# Design review: a helical minibinder for a Bacteroidota nucleotidyltransferase

## The starting design and how it sat

The starting design was a 66-residue minibinder of three helices: MSEELKELLKEAIELLEEAIKKGKGEPYELVNLYNEYAMAKKYENDEKAMKEAREIISKLKAILSQ

Its target was a nucleotidyltransferase from unclassified Bacteroidota, possibly a single domain of that protein: MAFDPDTLIGALEEENVRYVIVGGAAATAHGSSYPTDDLDILYERSAENYERLAEALSQLNPRLRDAPPGLPFHLDPSALEKGFNFTLETDFGNLDLFGEIEGVGRYEDAAAGAAPVTLWRHEGVQIVGLSDLIDAKEAAARPKDKKVLTELYALRSERAKGRAGAQAQDRRPEKHGAGEDPETEAS

Here is the predicted structure of the unmutated complex.
């Protein structure tokens, strides 16, 4: 399934879902060179937000990724309230919903350090802070994250040094290059 | 992923499939256990994943014994 993050984020923004982008997309937004092909969000756990999130996702044909046949799943506010984390696939790519992230906490904990960025075509998208992102990946302890973590440590170090010489200057070619442009290089 | 983790994950998903087939457990319980299984499978940290898999197996065995 093709990953279409503009459509995924568009649905969330249209319904005013309260969430923060985490995981690989957040790493990309912070300047990571490693590509991402799915979207991870940390969502607010509240009755109001369950309604918003279920409505947003109803347009995306959400299903549990690789689930065995017959598993009775319907993504509605009750499912969100009784569940916690959801590993979904949609018609527009993979989407993981987290109620809490080890090393970071809940939405409210992450939101305090979150920063608004332009991500693909969407402005003002809340992205988890770099230190929180590092904490999350350290807590996950996945072997495949070791290279990403090394890069994130370097990014954090560069930001500490670079703030003395440049403030609004940024390093987001990958943010803008991840758009819907069909510039695939068929030479 | 170690061979032990592969066996635990295989047992977990087979028990989940059995619970689904027998109609045991509340729907939300089974969905939550599947999501825990999916997360454990993604971690690749064998010690953490094996702990999660054993907890899933224990819960499914309890469900199936009802």
């Amino acid at each position: 399934m093709a990953f279409d993050p503009d459509t995924l984020i568009g649905a969330l923004e249209e319904e005013n879902v309260r969430y923060v982008i985490v995981g690989g997309a957040a790493a990309t937004a912070h300047g990571s060179s490693y590509p991402t092909d799915d979207l991870d969000i940390l969502y607010e756990r509240s009755a109001e937000n369950y309604e918003r999130l279920a409505e947003a996702l109803s347009q995306l044909n959400p299903r549990l990724r690789d689930a065995p046949p017959g598993l009775p799943f319907h993504l509605d506010p009750s499912a969100l309230e009784k569940g916690f984390n959801f590993t979904l696939e949609t018609d527009f790519g993979n989407l993981d919903l987290f109620g809490e992230i080890e090393g970071v906490g809940r939405y409210e904990d992450a939101a305090a350090g979150a920063a608004p960025v332009t991500l693909w075509r969407h402005e003002g998208v809340q992205i988890v802070g770099l230190s929180d992102l590092i904490d999350a990946k350290e807590a996950a302890a996945r072997p495949k994250d070791k290279k990403v973590l090394t890069e994130l440590y370097a990014l954090r170090s560069e930001r500490a040094k670079g703030r003395a010489g440049a403030q609004a200057q940024d390093r987001r070619p990958e943010k803008h290059g991840a758009g819907e442009d069909p510039e695939t290089e068929a030479s | 992923m170690s061979e032990e983790l592969k066996e635990l994950l295989k047992e977990a998903i087979e028990l989940l499939e059995e619970a689904i087939k027998k109609g045991k457990g509340e729907p939300y319980e089974l969905v939550n256990l599947y999501n825990e299984y999916a997360m454990a499978k993604k971690y690749e940290n064998d010690e953490k994943a094996m702990k999660e898999a054993r907890e899933i197996i224990s819960k499914l065995k309890a469900i199936l014994s009802q």

Nothing was measured at the bench, and all structures and effects on binding were computed.

Helix 2 supplied most of the interface. Its Val31 and Tyr34, with Ile20 from helix 1, lay against the target loop running from Leu64 to Phe73. Binder Asn32 and Asn35 hydrogen-bonded to the target backbone between Lys82 and Thr87. Further along, binder Met39 rested on target Phe98, while binder Lys42 and Lys48 formed salt bridges with target Asp96 and Glu102, respectively.

Each mutant was built from, and compared with, the best design so far, called the reference.

## Helix 2 and the target's exposed backbone

With leucine 30 to valine and asparagine 35 to histidine swapped in, the binder ended up far weaker in the prediction. Leu30 had only grazed target Leu71, whereas Asn35 had hydrogen-bonded to the backbone of target Asn85 and Thr87. The mutant could not be placed reliably. A histidine ring may have fitted poorly against that strand, but neither substitution was tested alone.

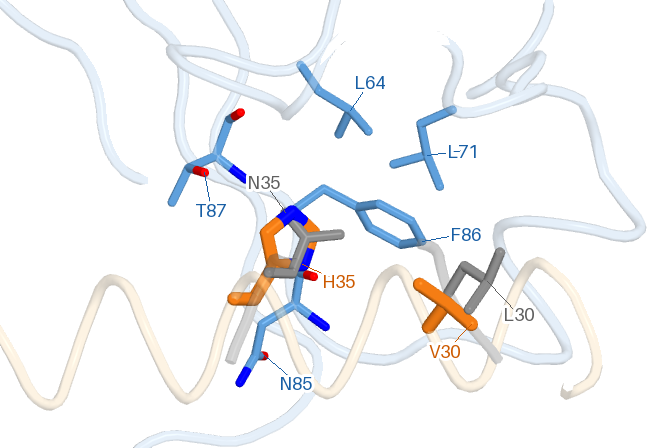
Asparagine 35 to histidine and leucine 30 to valine near target Leu71, Asn85 and Thr87, with old side chains gray, new ones orange and target residues blue. These views use one predicted model apiece and draw its polar contacts as dashes; some don't hold up in repeat predictions, and the text doesn't count them.

The asparagine 35 to serine mutant was set against the reference, and its predicted binding was far inferior. Serine kept the backbone hydrogen bonds but gave up the packing against target Asn85 and Phe86. Binder Ile13, Glu17 and Ile20 all left target Pro68, although contacts appeared elsewhere with target Asp66 and Phe86. In this sequence context, the shorter side chain seemed to let the binder settle differently.

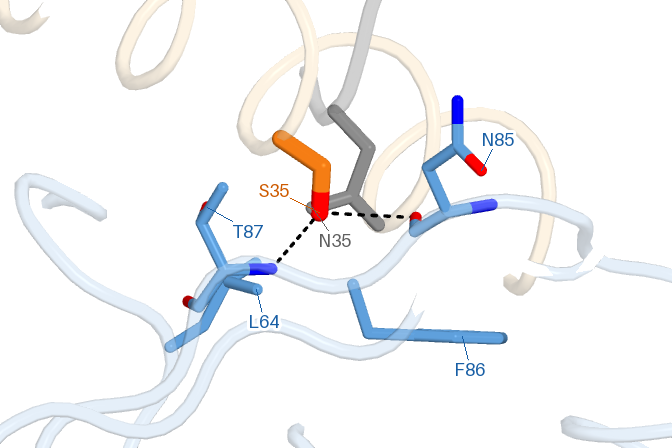
Asparagine 35 to serine, beside target Leu64, Asn85, Phe86 and Thr87.

According to the prediction, glutamate 17 to valine with tyrosine 43 to leucine made the binder about as good as before at holding the target. Valine leaned on target Pro68 as glutamate had, suggesting that this contact needed no charge. Neither residue at position 43 engaged the target consistently, and the substitutions were not kept.

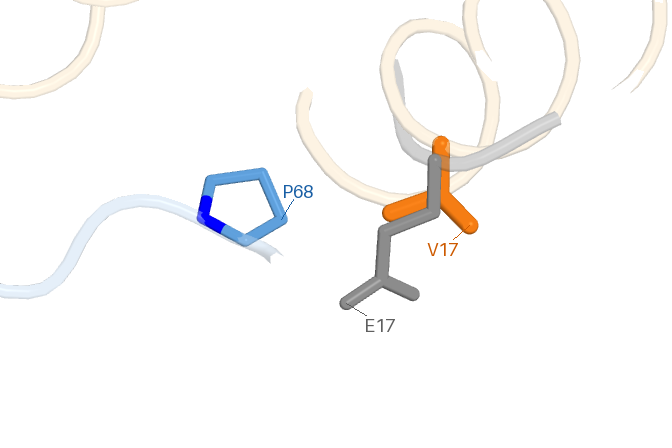
Glutamate 17 to valine, beside target Pro68.

Changing asparagine 32 to aspartate left a far weaker predicted binder. Asn32 had hydrogen-bonded to the backbone of target Lys82, and no dependable binding arrangement emerged for the mutant. Aspartate has almost the same shape but lacks the amide's hydrogen-bond donor, so it probably left a negative charge facing a backbone carbonyl.

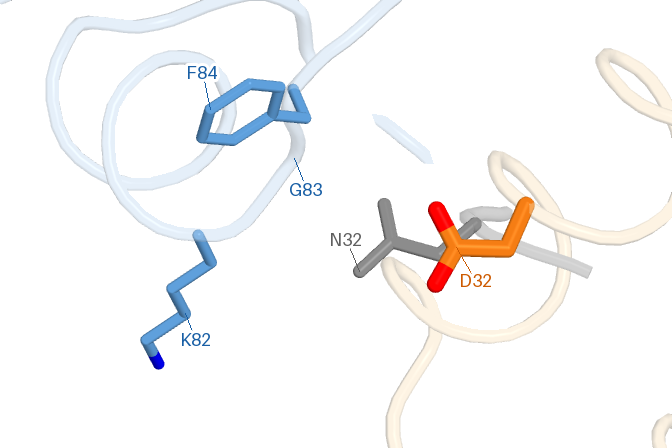
Asparagine 32 to aspartate, near target Lys82, Gly83 and Phe84.

## The target's proline-rich loop

A mutant combining isoleucine 20 to tyrosine and tyrosine 34 to alanine was compared with the reference, and its computed binding was far poorer. Ile20 had covered target Pro68, Gly70 and Leu71. Tyr34 had nestled among target Leu64, Pro68 and Leu71 while hydrogen-bonding to the backbone from Arg65 to Ala67. Alanine could replace little of this, a plausible cause, although the mutant's placement was uncertain and Tyr20 may have contributed.

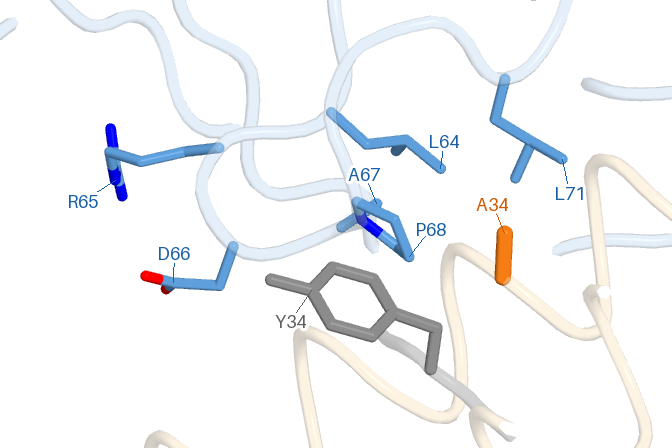
Tyrosine 34 to alanine, with target Leu64 through Pro68 and Leu71.

The model indicated that proline 27 to leucine with lysine 48 to glutamate made the binder far worse at holding the target. Leu27 retained the contact with target Pro72 and added Leu71, but binder Ile13 came off target Pro68. Glu48 lost the salt bridge to target Glu102. Charge repulsion or an altered start to helix 2 could each have been responsible.

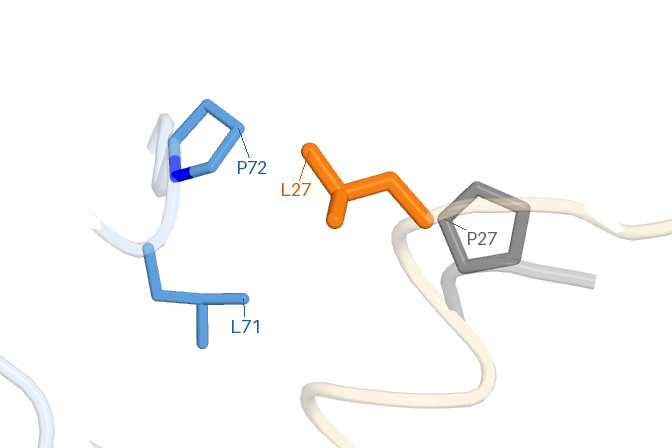
Proline 27 to leucine, beside target Leu71 and Pro72.

With proline 27 to valine and leucine 30 to histidine in place, the binder was expected to be far weaker. Pro27 had sat against target Pro72, with Leu30 at the fringe of target Leu71, and the mutant yielded no trustworthy complex. Since Leu30 contributed so little directly, a disturbance of the binder's own helix packing was one possible explanation.

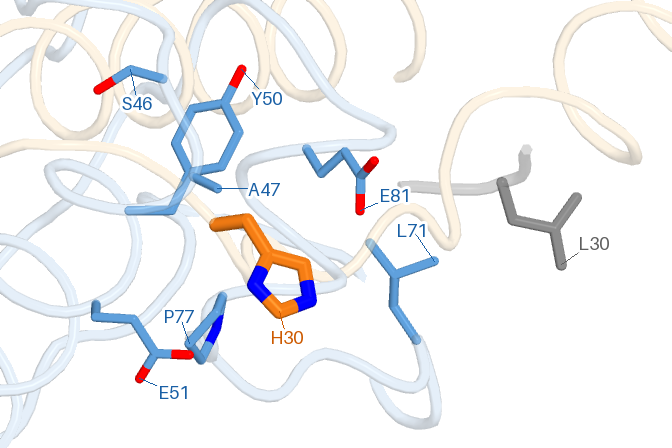
Leucine 30 to histidine, with the mutant overlaid on the reference's pose and target residues including Tyr50, Leu71 and Pro77.

## The far end of helix 2 and the start of helix 3

The asparagine 45 to arginine mutant was weighed against the reference, and its modelled binding was far inferior. Asn45 had merely brushed target Ala140 and Ala141. Arginine formed a salt bridge with target Glu102 and hydrogen-bonded to the backbone of Ala139 and Ala140, while binder Lys42 reached target Asp38 and Arg142. However, helix 1 lost its hold on target Pro68, suggesting that gains at one end had pulled the other out of position.

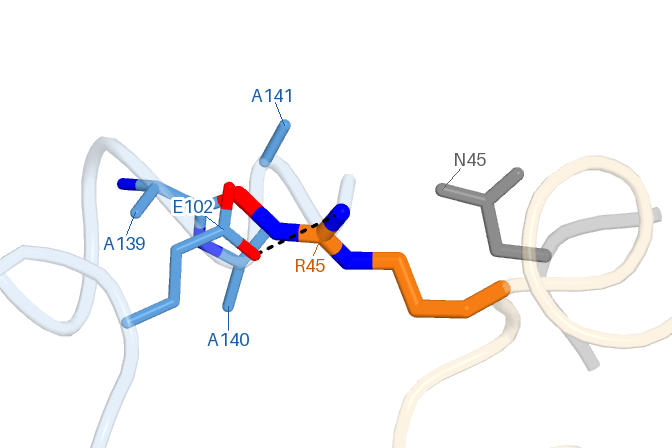
Asparagine 45 to arginine, with the old binder overlaid on the new pose near target Glu102 and Ala139 through Ala141.

By the prediction, glutamate 52 to threonine made the binder better at holding the target. Neither residue made a lasting contact with it. Elsewhere, binder Lys42 gained a salt bridge to target Asp38 and a backbone hydrogen bond to Arg142, and binder Tyr43 gained a hydrogen bond to target Asp40. Removing a negative charge may have eased the approach to this acidic patch. The mutant became the reference, carrying Thr52 forward.

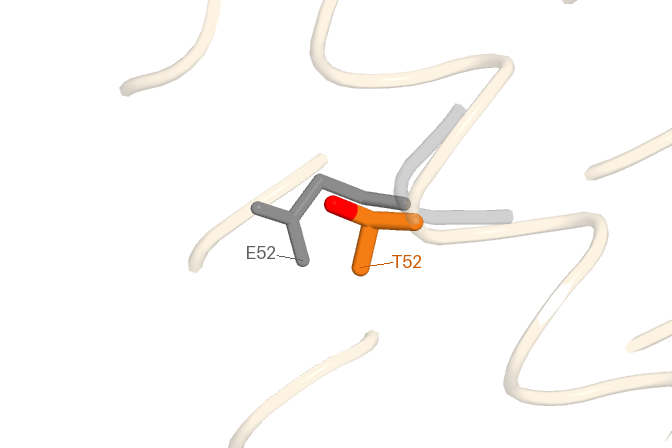
Glutamate 52 to threonine, with no target residue near enough to be drawn.

## Across the central strand and the proline-rich loop

Swapping isoleucine 13 to threonine and asparagine 35 to arginine gave a far weaker binder in the model. Thr13 lost isoleucine's contact with target Pro68. Arg35 still bonded to the backbone of target Asn85 and lay against Gly83 and Phe86, but the hydrogen bonds from binder Asn32 to target Lys82 and from binder Tyr43 to target Asp40 disappeared. The long arginine may have crowded the site, though its effect was not isolated.

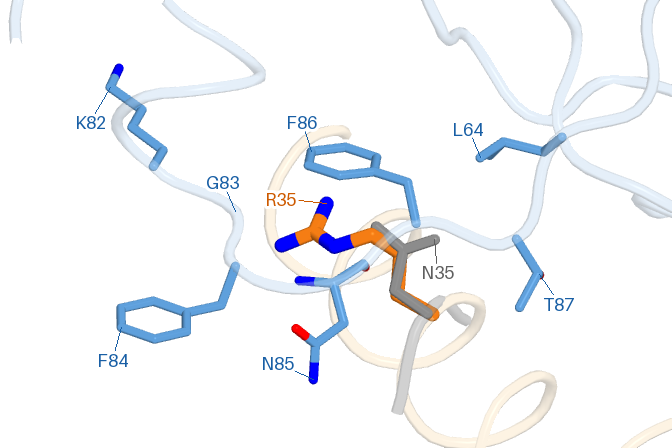
Asparagine 35 to arginine, with target Leu64 and Lys82 through Thr87.

The mutant carrying isoleucine 20 to tyrosine and lysine 48 to serine was set against the reference, and its predicted binding was inferior. Tyr20 exchanged target Pro68 for Pro72 and added a hydrogen bond to the backbone of Gly70. Ser48 gave up the salt bridge with target Glu102. With further contacts gained elsewhere, the interface offered no clear explanation for the decline.

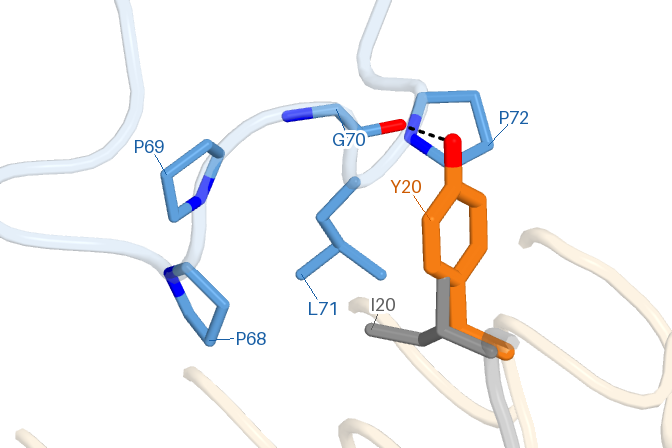
Isoleucine 20 to tyrosine, along target Pro68 through Pro72.

According to the calculation, tyrosine 34 to glutamine with tyrosine 43 to arginine made the binder worse at holding the target. Gln34 preserved the bonds to the backbone of target Arg65 and Asp66, but lost the bond to Ala67 and the packing against Pro68. Tyr43 had by now been hydrogen-bonding to target Asp40 and Asp96 and resting on Phe98, whereas arginine only skimmed target Ala140. Losing either ring could have mattered.

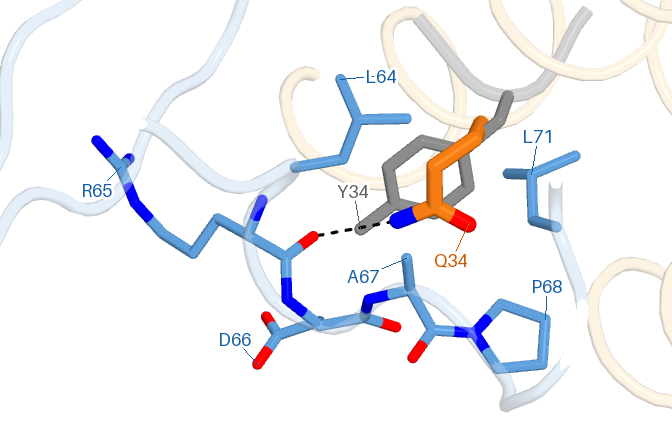
Tyrosine 34 to glutamine, beside target Leu64 through Pro68 and Leu71.

With asparagine 35 to serine and glutamate 36 to alanine swapped in, the binder ended up stronger in the prediction. Ser35 kept the bond to the backbone of target Asn85 without asparagine's packing, and position 36 had no consistent target partner before or after. These contacts did not explain the gain. Because serine had fared badly in the starting design, its effect probably depended on Ala36, Thr52 or both, each of which removed a negative charge. This mutant became the reference.

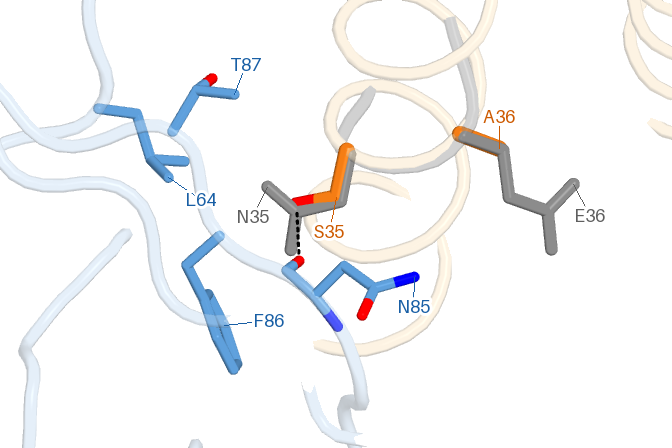
Asparagine 35 to serine and glutamate 36 to alanine, with target Leu64, Asn85, Phe86 and Thr87.

## The charged rim and the face of helix 2

When the tyrosine 28 to glutamate and valine 31 to isoleucine mutant was compared with the new reference, its computed binding was poorer. Glu28 stayed against target Lys82 and added a salt bridge, while Ile31 touched target Leu71 and Phe73 as valine had. An exposed ion pair may not have repaid the loss of an aromatic surface, or isoleucine may have been too bulky.

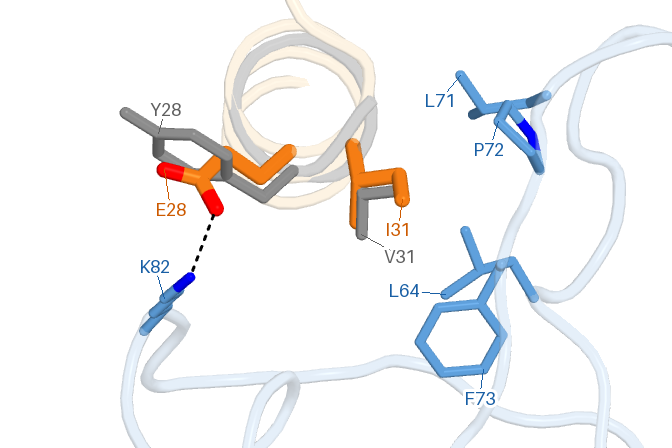
Valine 31 to isoleucine and tyrosine 28 to glutamate, near target Leu71, Phe73 and Lys82.

In the model, lysine 48 to threonine made the binder neither clearly better nor worse at holding the target. The salt bridge to target Glu102 vanished without replacement, so it appeared dispensable here. That cast suspicion on Leu27 and Tyr20 in the earlier pairs involving position 48, though those had different replacements and backgrounds. The reference kept Lys48.

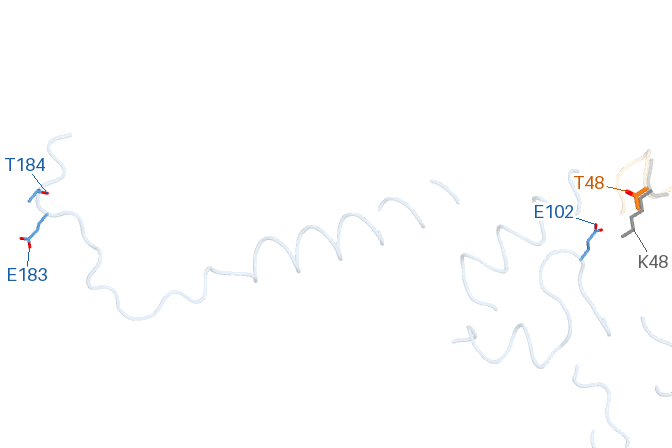
Lysine 48 to threonine, with target Glu102, Glu183 and Thr184.

Changing asparagine 32 to lysine and methionine 39 to glutamine produced a far weaker predicted binder. Lys32 lost the hydrogen bond to the backbone of target Lys82 and scarcely reached the surface. Gln39 remained against target Asn85 and Phe98, although it was more polar than methionine. The earlier aspartate result pointed toward position 32, without clearing Gln39.

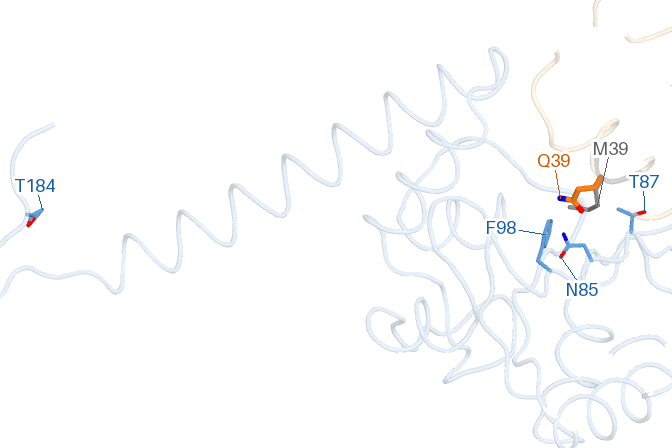
Methionine 39 to glutamine, near target Asn85, Thr87 and Phe98.

The mutant pairing tyrosine 34 to histidine with glutamate 44 to arginine was set against the reference, and its modelled binding was far inferior. The smaller ring lost target Pro68 and the bond to the backbone of Asp66. Glu44 had only grazed target Arg142, and Arg44 found no stable partner, while neighbouring binder Asn45 lost its bond to the backbone of target Ala140. Either end of the interface could have suffered.

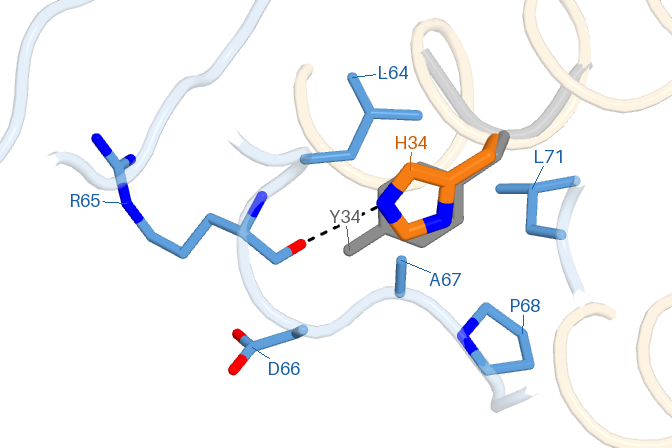
Tyrosine 34 to histidine, with target Leu64 through Pro68 and Leu71.

## The interface as a whole

The best design combined asparagine 35 to serine, glutamate 36 to alanine and glutamate 52 to threonine: MSEELKELLKEAIELLEEAIKKGKGEPYELVNLYSAYAMAKKYENDEKAMKTAREIISKLKAILSQ

Its interface was modelled with confidence, and its predicted binding was far better than that of the starting design.

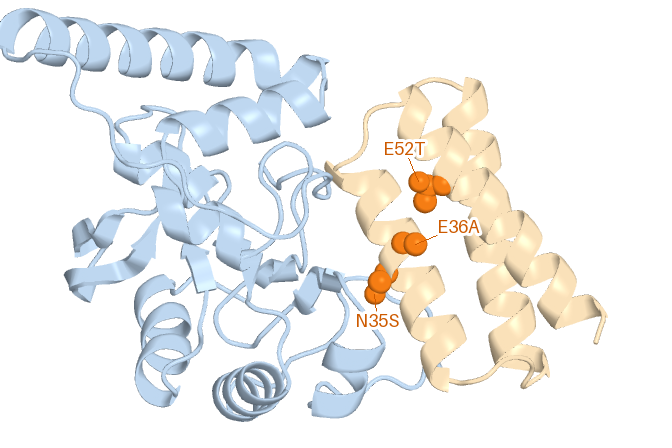
The final complex, with the target pale blue, the binder pale orange and side chains that differ from the start as orange spheres.

At the target's proline-rich loop, the predictions favored nonpolar packing combined with hydrogen bonds to the backbone. Binder Tyr34 supplied both, supported by Ile13, Ile20, Pro27 and a compact Val31. Every mutant that replaced one of these did worse, although each carried another substitution. Beside target Lys82, the preferred binder residues were an aromatic Tyr28 and, on firmer evidence, the neutral amide of Asn32. Binder position 35 suited a small polar side chain able to bond to the backbone of target Asn85, with context deciding between asparagine and serine.

Around target Asp38, Asp40, Asp96 and Phe98, the favored arrangement used the binder's nonpolar Met39, positive Lys42, and the ring and hydroxyl of Tyr43. Both improvements removed a binder glutamate that had no regular target contact, which suggested a benefit from less negative charge nearby. Binder positions 17 and 48 showed some tolerance for change.

The predictions argued against a charge at binder position 32, bulk at 35, smaller residues at 34 and arginine at 45. Above all, they gave no reason to trade the existing loop packing or backbone hydrogen bonds for an extra salt bridge at the rim.